The target is the phage transcriptional regulator AlpA from Ktedonobacter: MSRTNRKVVTQEQPSVSYLTAPQVAAKLGLSRSQIYAMVAERSIPHYKIGGSIRFNPIEIDAWLSESQVPVAQ

The starting design is an 89-residue minibinder: SIEDEVFEKISKAKSDEEVFNIIQELVGKMDKKELREFAEKFAKKLKEKGYTKEANELENRLKKEPDMSPEELFAAIIVAAQKVFLALQ

The two are predicted to dock like this:
Amino acid sequence: MSRTNRKVVTQEQPSVSYLTAPQVAAKLGLSRSQIYAMVAERSIPHYKIGGSIRFNPIEIDAWLSESQVPVAQ
Amino acid sequence: SIEDEVFEKISKAKSDEEVFNIIQELVGKMDKKELREFAEKFAKKLKEKGYTKEANELENRLKKEPDMSPEELFAAIIVAAQKVFLALQ
Repeated sequence: MSRTNRKVVTQEQPSVSYLTAPQVAAKLGLSRSQIYAMVAERSIPHYKIGGSIRFNPIEIDAWLSESQVPVAQ
Repeated sequence: SIEDEVFEKISKAKSDEEVFNIIQELVGKMDKKELREFAEKFAKKLKEKGYTKEANELENRLKKEPDMSPEELFAAIIVAAQKVFLALQ
């Protein structure tokens, strides 16, 4: 297909843009070192993609919800 | 050696971010094989300097995960460097 039938622009499905460690650091207001420490400790959800580490922002948000310290009532 | 230079610069660092920048500058362009070799030499340097716990943690990670990617190796090195930086405070 790929040869040259020029593909119709894939229309459809916007994919989630996965984040780099610096981008997660900025998103969370943490240092890059803190993000890499959590990767090394396996305390933050992440993916090994080739030679890189990437983060699904939906999973990061869910993980943050689990990390919430409840308000004292 | 590069591990000597890394240790010396970490010992003079004033912040967690400075430690990160030292590691990135000195080893950030290394490939997977080079990073693993550096991590092993850095662990040995840490033992020589009395940071045996930090060195053993890094060595154990290297043994346990023989297939770490370059970015995972970089992260393991960062963790070790941060622990040494905190111990120096």

The site on the target has a helical stretch running from R32 to E41, with S31 and R42 in loops at either end. Beside it lie the strand residues K48, S52, I53 and R54 and the loop residue G51. The binder's second helix meets the S31 end of the site, while its fourth helix and the following loop reach the target's A40, R42, K48 and G51. Its fifth helix lies across both the helical and the strand parts. All structures and binding effects described here are computed, and none has been measured.

The first candidate carries E71->P. In the starting design, E71 sits early in the binder's fifth helix, where it hydrogen bonds to the target's Y36 and to the backbone of I53, and packs against Y36, S52 and I53. Honestly, the mutant looks like a large step backward in predicted binding. The models give it no reliable placement on the target. Proline has no side-chain group that can hydrogen bond, so the likely cost is the polar link that glutamate makes between the helical and strand parts of the site.

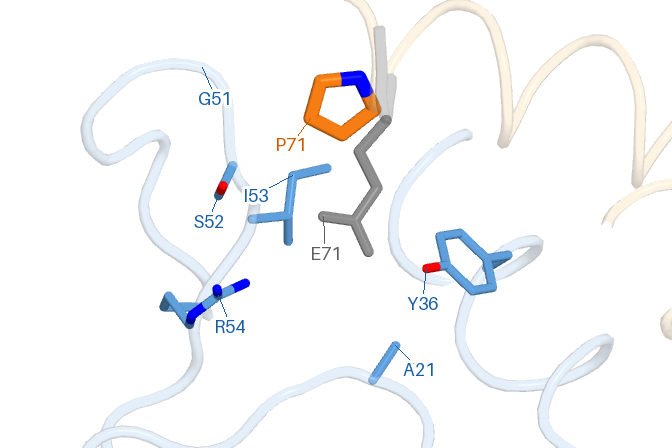
E71->P near the target's Y36, G51, S52, I53 and R54, with the old side chain in gray, the new one in orange and target residues in blue. Throughout, dashed lines are the polar contacts of just the one model drawn; the discussion ignores those that don't recur across predictions.

Next is F20->Q, in the binder's second helix, where the phenylalanine ring rests against the target's R32, S33 and Y36. Introduce this edit and what you get is a steep decline in predicted binding. How the variant would dock is uncertain. An aromatic ring offers a broad nonpolar face to a tyrosine and to the carbon chain of an arginine, and a flexible, polar glutamine probably cannot cover that surface as well.

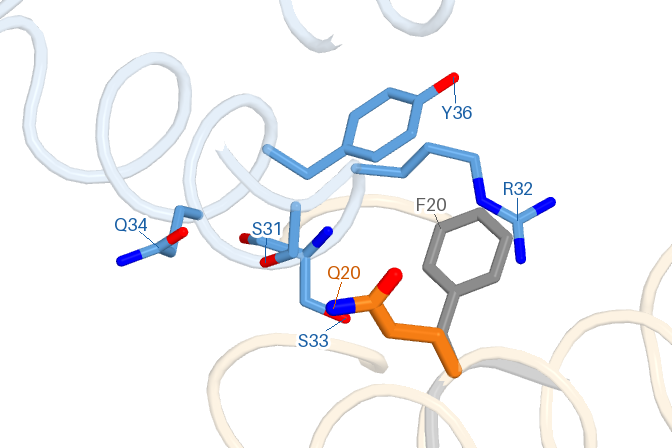
F20->Q, laid onto the earlier design's pose, with the target's S31, R32, S33, Q34 and Y36.

A turn earlier in the same helix, D16->N changes an aspartate that hydrogen bonds to the target's S31. This variant is predicted to be a weaker binder than the best design so far. It has no dependable pose from which to read contacts. Asparagine keeps the size of aspartate but lacks its charge, which suggests that a carboxylate is the better partner for the serine hydroxyl, or is welcome near the target's positive R32.

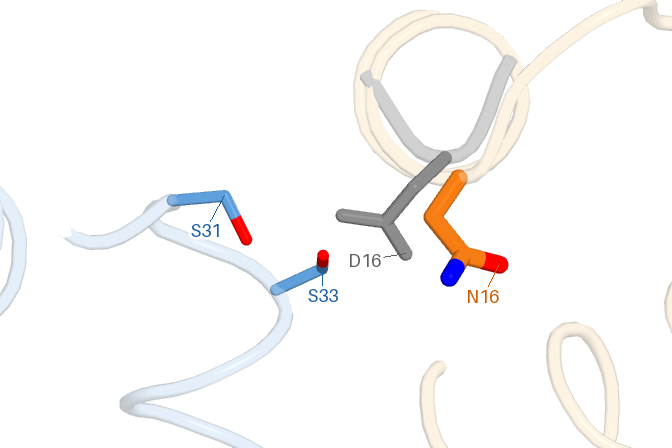
D16->N beside the target's S31 and S33.

The neighboring edit, E17->H, replaces a binder glutamate that only grazes the target's S31. In the models, it appears to compromise binding severely. No convincing complex emerges, and so light a contact does not explain so large an effect. One possibility is that the negative charge matters because the target's R32 is close by.

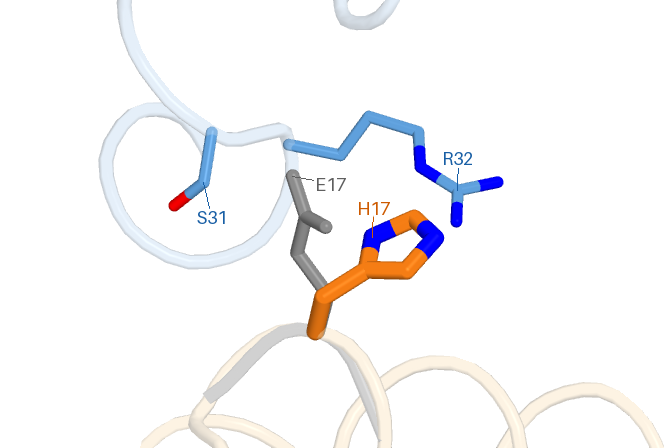
E17->H, laid onto the earlier design's pose, with the target's S31 and R32.

S69->D falls in the binder loop leading into the fifth helix, where the serine lies against the target's G51. Against the best design so far, predicted binding is about equivalent. The aspartate still rests on G51. Elsewhere, the binder's E71 gains a salt bridge with the target's R54, while the backbone of the binder's D67 loses its hydrogen bond to the target's K48. These changes may offset each other, and the edit is not kept.

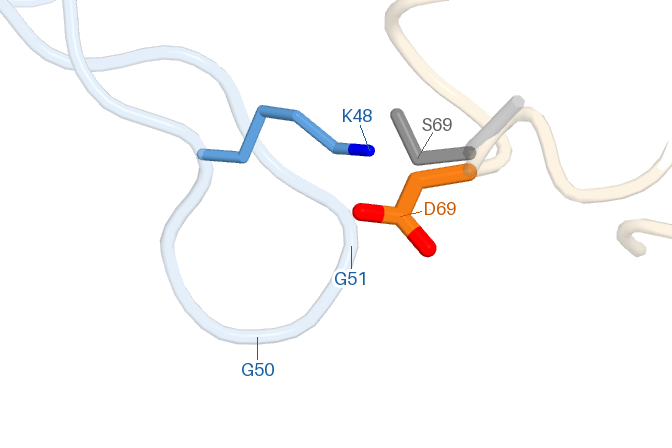
S69->D near the target's K48, G50 and G51.

Earlier in that loop, E65->I replaces a glutamate that forms a salt bridge with the target's R42. Introducing it lowers the binder's predicted affinity. The variant cannot be placed with confidence, but isoleucine has no way to pair with an arginine, so the missing charge is the probable cause.

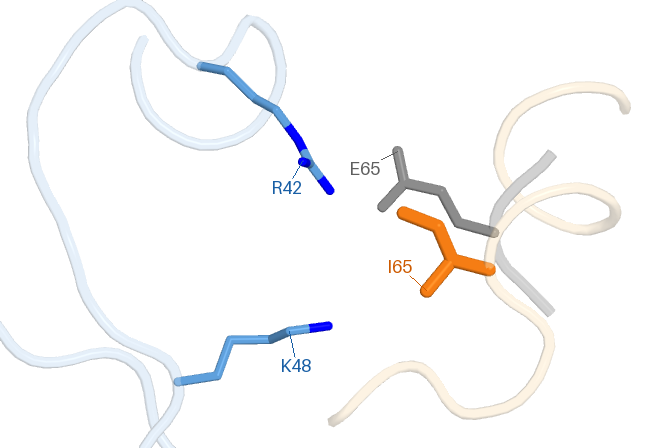
E65->I with the target's R42 and K48.

A76->L enlarges a residue in the binder's fifth helix that has no consistent contact with the target. The mutant looks like an improvement in predicted binding. The leucine just reaches the target's A40, while the binder's R61 stops packing against that same alanine. The contacts say little about why this helps, though the larger side chain may fill space at the edge of the interface or steady the binder's own helices. L76 is carried forward into the best design so far.

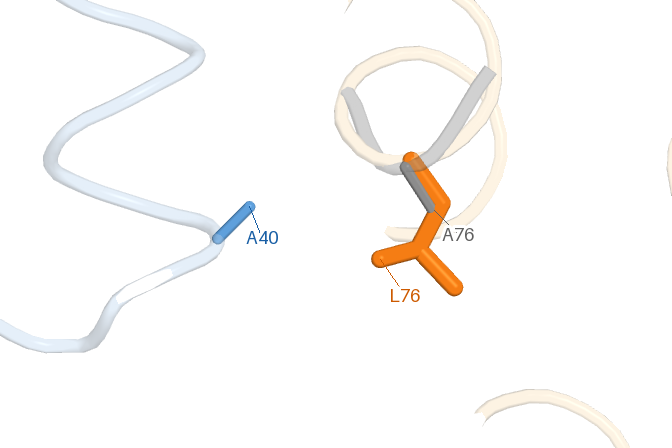
A76->L next to the target's A40.

One turn along, V79->L changes a binder valine that packs against the target's A37. Add this edit and the models give a large improvement in binding. The leucine keeps A37 and extends to A40 and E41. The rest of the interface adjusts too: the binder's I78 now packs on Y36, and its S69 hydrogen bonds to the backbone of G51. Meanwhile the binder's P70 and E71 give up contacts with G51, and E71 also leaves S52.

The target's two alanines present a low nonpolar surface, which leucine's extra reach probably covers better. Leucine also suits a helix better than the beta-branched valine does. The best design so far now holds both L76 and L79.

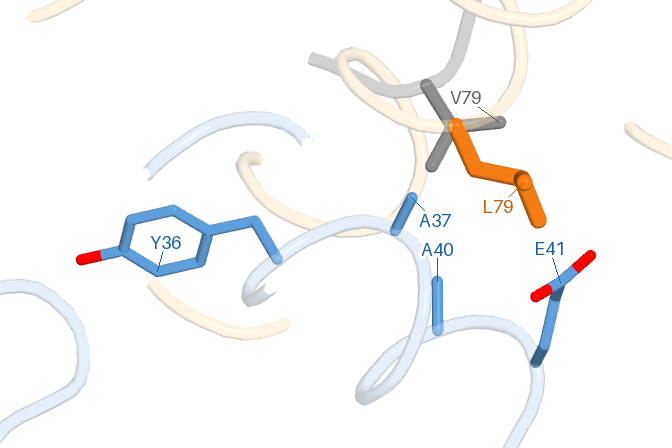
V79->L with the target's Y36, A37, A40 and E41.

R61->E reverses a charge in the binder's fourth helix. The arginine hydrogen bonds to the backbone of the target's A40 and sits close to R42, which is also positive. The glutamate variant is expected to bind more weakly than the best design so far. E61 makes no lasting contact, and the binder also loses the salt bridge from E65 to R42 and the backbone hydrogen bond from D67 to K48. Arginine can donate a hydrogen bond to a backbone carbonyl and glutamate cannot. That bond may help position the following loop, and seems to outweigh any repulsion from R42.

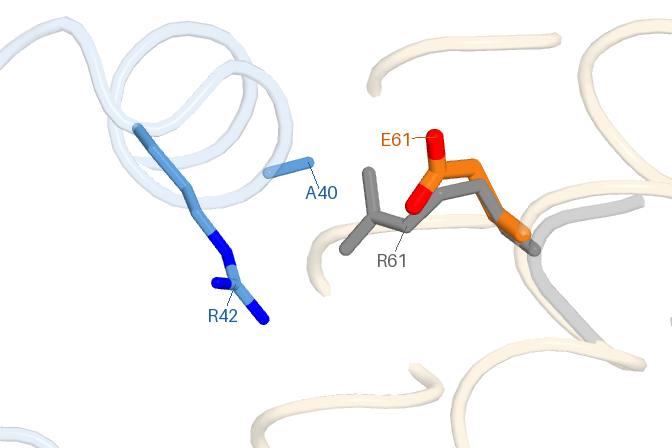
R61->E near the target's A40 and R42.

E71->D shortens the binder's glutamate by one carbon. In the current design, E71 hydrogen bonds to the target's Y36 and the backbone of I53, and packs against both residues. By computation, the edit appears to weaken binding sharply. Aspartate keeps the bond to the I53 backbone and lies against G51, S52 and I53, but it no longer touches Y36. The binder's S69 also loses its bond to the G51 backbone. Charge alone is evidently not enough, and the side chain seems to need glutamate's length to reach both partners.

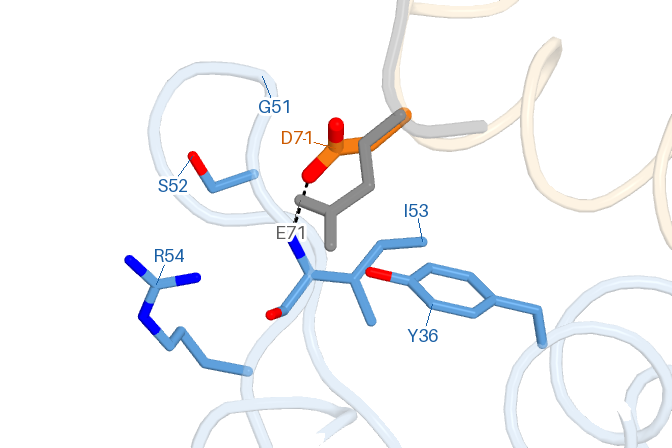
E71->D among the target's Y36, G51, S52, I53 and R54.

The next candidate makes the edit E17->Q in the binder's second helix. In the best design so far, E17 forms a salt bridge with the target's R32. Set against that design, the candidate's predicted binding is far weaker. Glutamine only brushes R32. Since it has nearly the same shape as glutamate, the result points to the negative charge, a reading that also fits the histidine tried here earlier.

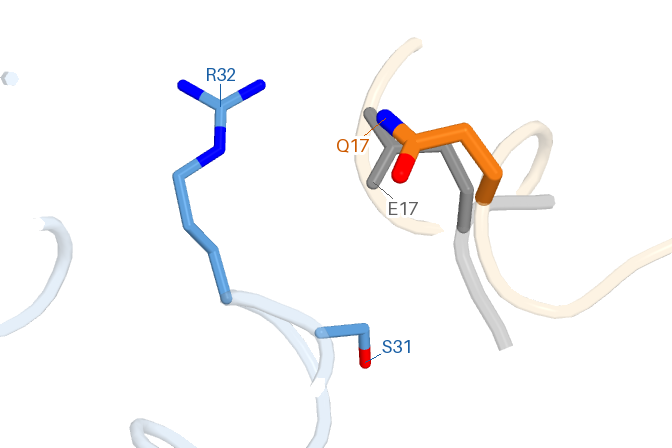
E17->Q beside the target's S31 and R32.

E65->A trims the binder's loop glutamate, the salt-bridge partner of the target's R42, to a methyl group. The edit decreases the computed affinity. Alanine has no regular contact with the target, and the backbone bond from the binder's D67 to the target's K48 disappears as well. A small and a bulky nonpolar residue both do worse at this position, so the lost charge pair is a likelier explanation than crowding.

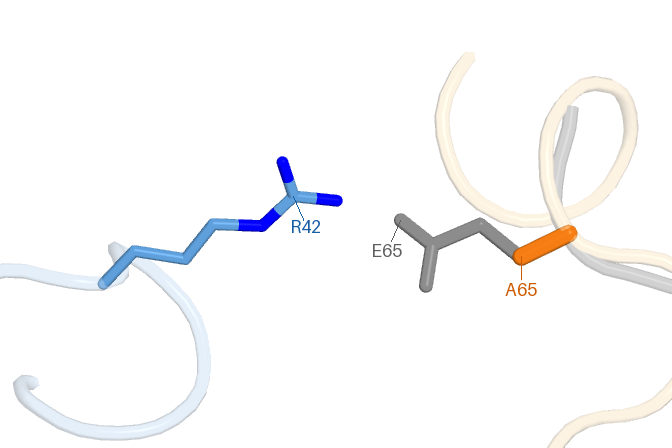
E65->A with the target's R42.

E71->L puts a nonpolar side chain where the binder's glutamate hydrogen bonds to the target's Y36 and I53 backbone. In the predictions, this mutant looks like a major step backward. Leucine packs against S52 and I53 but makes neither hydrogen bond and loses touch with Y36. In the adjoining binder loop, D67 lets go of K48 and S69 lets go of G51. Packing apparently cannot make up for leaving these polar groups of the target without their partner.

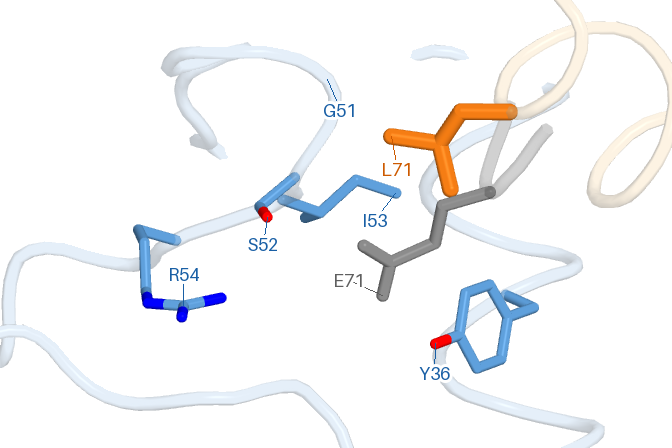
E71->L among the target's Y36, G51, S52, I53 and R54.

E71->Q keeps the length of the binder side chain that links the target's Y36 and I53, but swaps its carboxylate for an amide. Make this edit and the expected result is a large decline in binding. Glutamine retains the bond to the I53 backbone, packs on G51, S52 and I53, and forms a backbone-to-backbone hydrogen bond with G51. It does not engage Y36, however. The binder's S69 loses its bond to G51, and its E72 no longer packs on I53.

Aspartate, leucine and glutamine all keep some contact with the strand and all lose the tyrosine. The inference is that position 71 needs both the reach and the carboxylate of glutamate, which fits the proline result too.

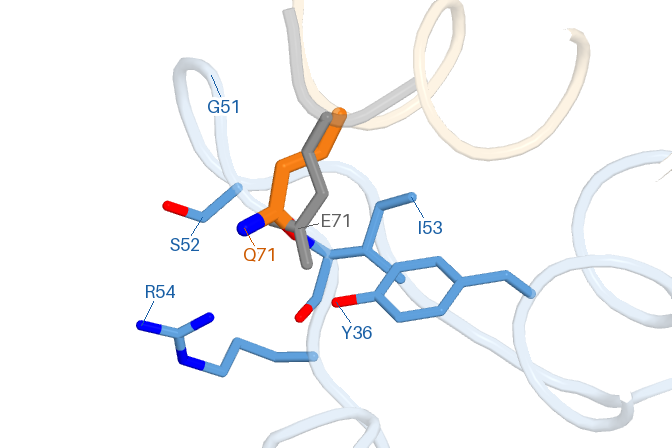
E71->Q among the target's Y36, G51, S52, I53 and R54.

Farther down the binder's fifth helix, Q82->L replaces a glutamine in only glancing contact with the target's S33, Q34 and A37. This variant is predicted to be a stronger binder than the best design so far. The leucine packs against S33, with no other contacts gained or lost. It probably trades a loosely held polar group for a firmer fit that extends the nonpolar face formed by the binder's I78 and L79. L82 joins L76 and L79 in the best design so far.

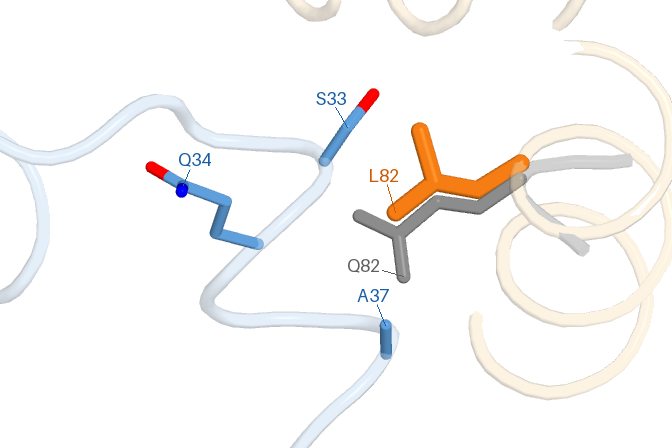
Q82->L with the target's S33, Q34 and A37.

E72->I alters a glutamate in the binder's fifth helix that packs against the target's K48 and I53 and forms a salt bridge with K48. The models suggest that the edit compromises binding. Isoleucine preserves the packing on both residues, but the salt bridge is gone, as is the backbone bond from the binder's D67 to K48. The lysine seems to need a charged partner as well as a surface to lie against.

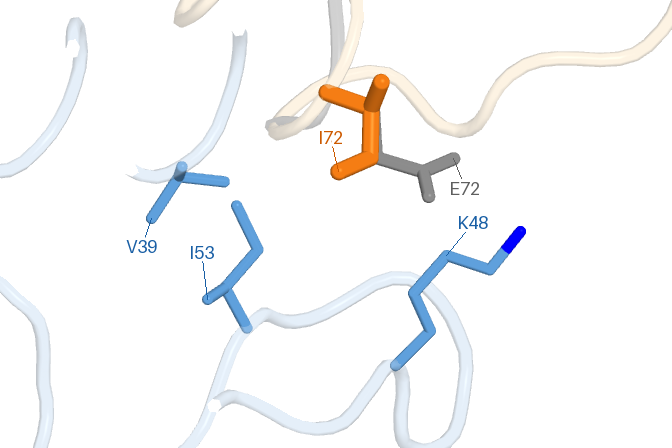
E72->I near the target's V39, K48 and I53.

I78->M exchanges one nonpolar residue for another where the binder's fifth helix rests on the target's S33 and Y36. Compared with the best design so far, modelled binding is roughly the same. Methionine covers the same residues. The binder's D16 gains packing on S31 and its L82 on Q34, while the backbone of its F20 loses a hydrogen bond to S33. Either side chain seems to fill this space adequately, and I78 stays.

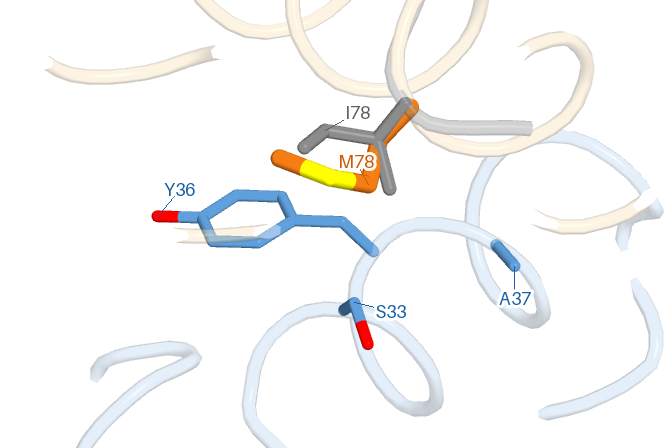
I78->M with the target's S33, Y36 and A37.

K29->S changes a binder loop residue that has no persistent contact with the target. Introducing it leaves the predicted affinity essentially unchanged. Serine makes no steady contact either, as would be expected of a position away from the interface, and the edit is not kept.

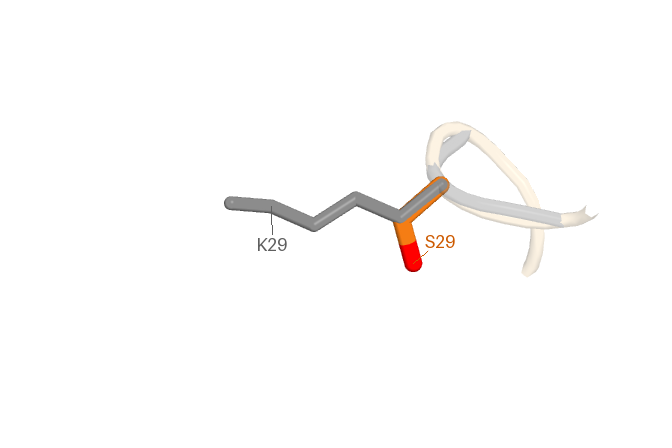
K29->S, with no target residue close enough to be drawn.

The best design overall carries A76->L, V79->L and Q82->L. It is predicted to bind far better than the starting design, and its interface is modelled with confidence. Its sequence is: SIEDEVFEKISKAKSDEEVFNIIQELVGKMDKKELREFAEKFAKKLKEKGYTKEANELENRLKKEPDMSPEELFALIILAALKVFLALQ

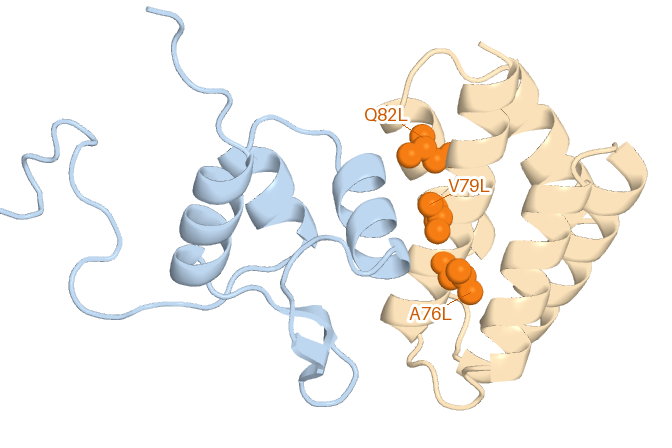
The whole final complex, with the target in pale blue, the binder in pale orange and the side chains that differ from the start as orange spheres.

The predictions favor a binder that lays a nonpolar face along the target's helix from S33 to E41. Leucine at binder position 79, covering A37, A40 and E41, gives the largest computed gain. Leucine also helps at 82, against S33, and at 76, although its role there is less clear. Position 78 accepts isoleucine or methionine. The target's Y36 is surrounded by the binder's F20, F74, A75 and I78, and the aromatic ring at 20 is much preferred to glutamine.

Around that face, the models favor specific polar partners. The most thoroughly tested is glutamate at binder position 71, linking the target's Y36 to the backbone of I53. Glutamates at binder positions 17, 65 and 72 pair with the target's R32, R42 and K48 respectively. Aspartate is preferred to asparagine at 16, near the target's S31 and S33, and arginine to glutamate at 61, where it bonds to the backbone of A40. The binder's positions 29 and 69 tolerate the edits tried. What the predictions argue against is neutralizing the acidic residues at the interface, even with their matching amides, shortening E71, or trading a salt bridge for nonpolar bulk.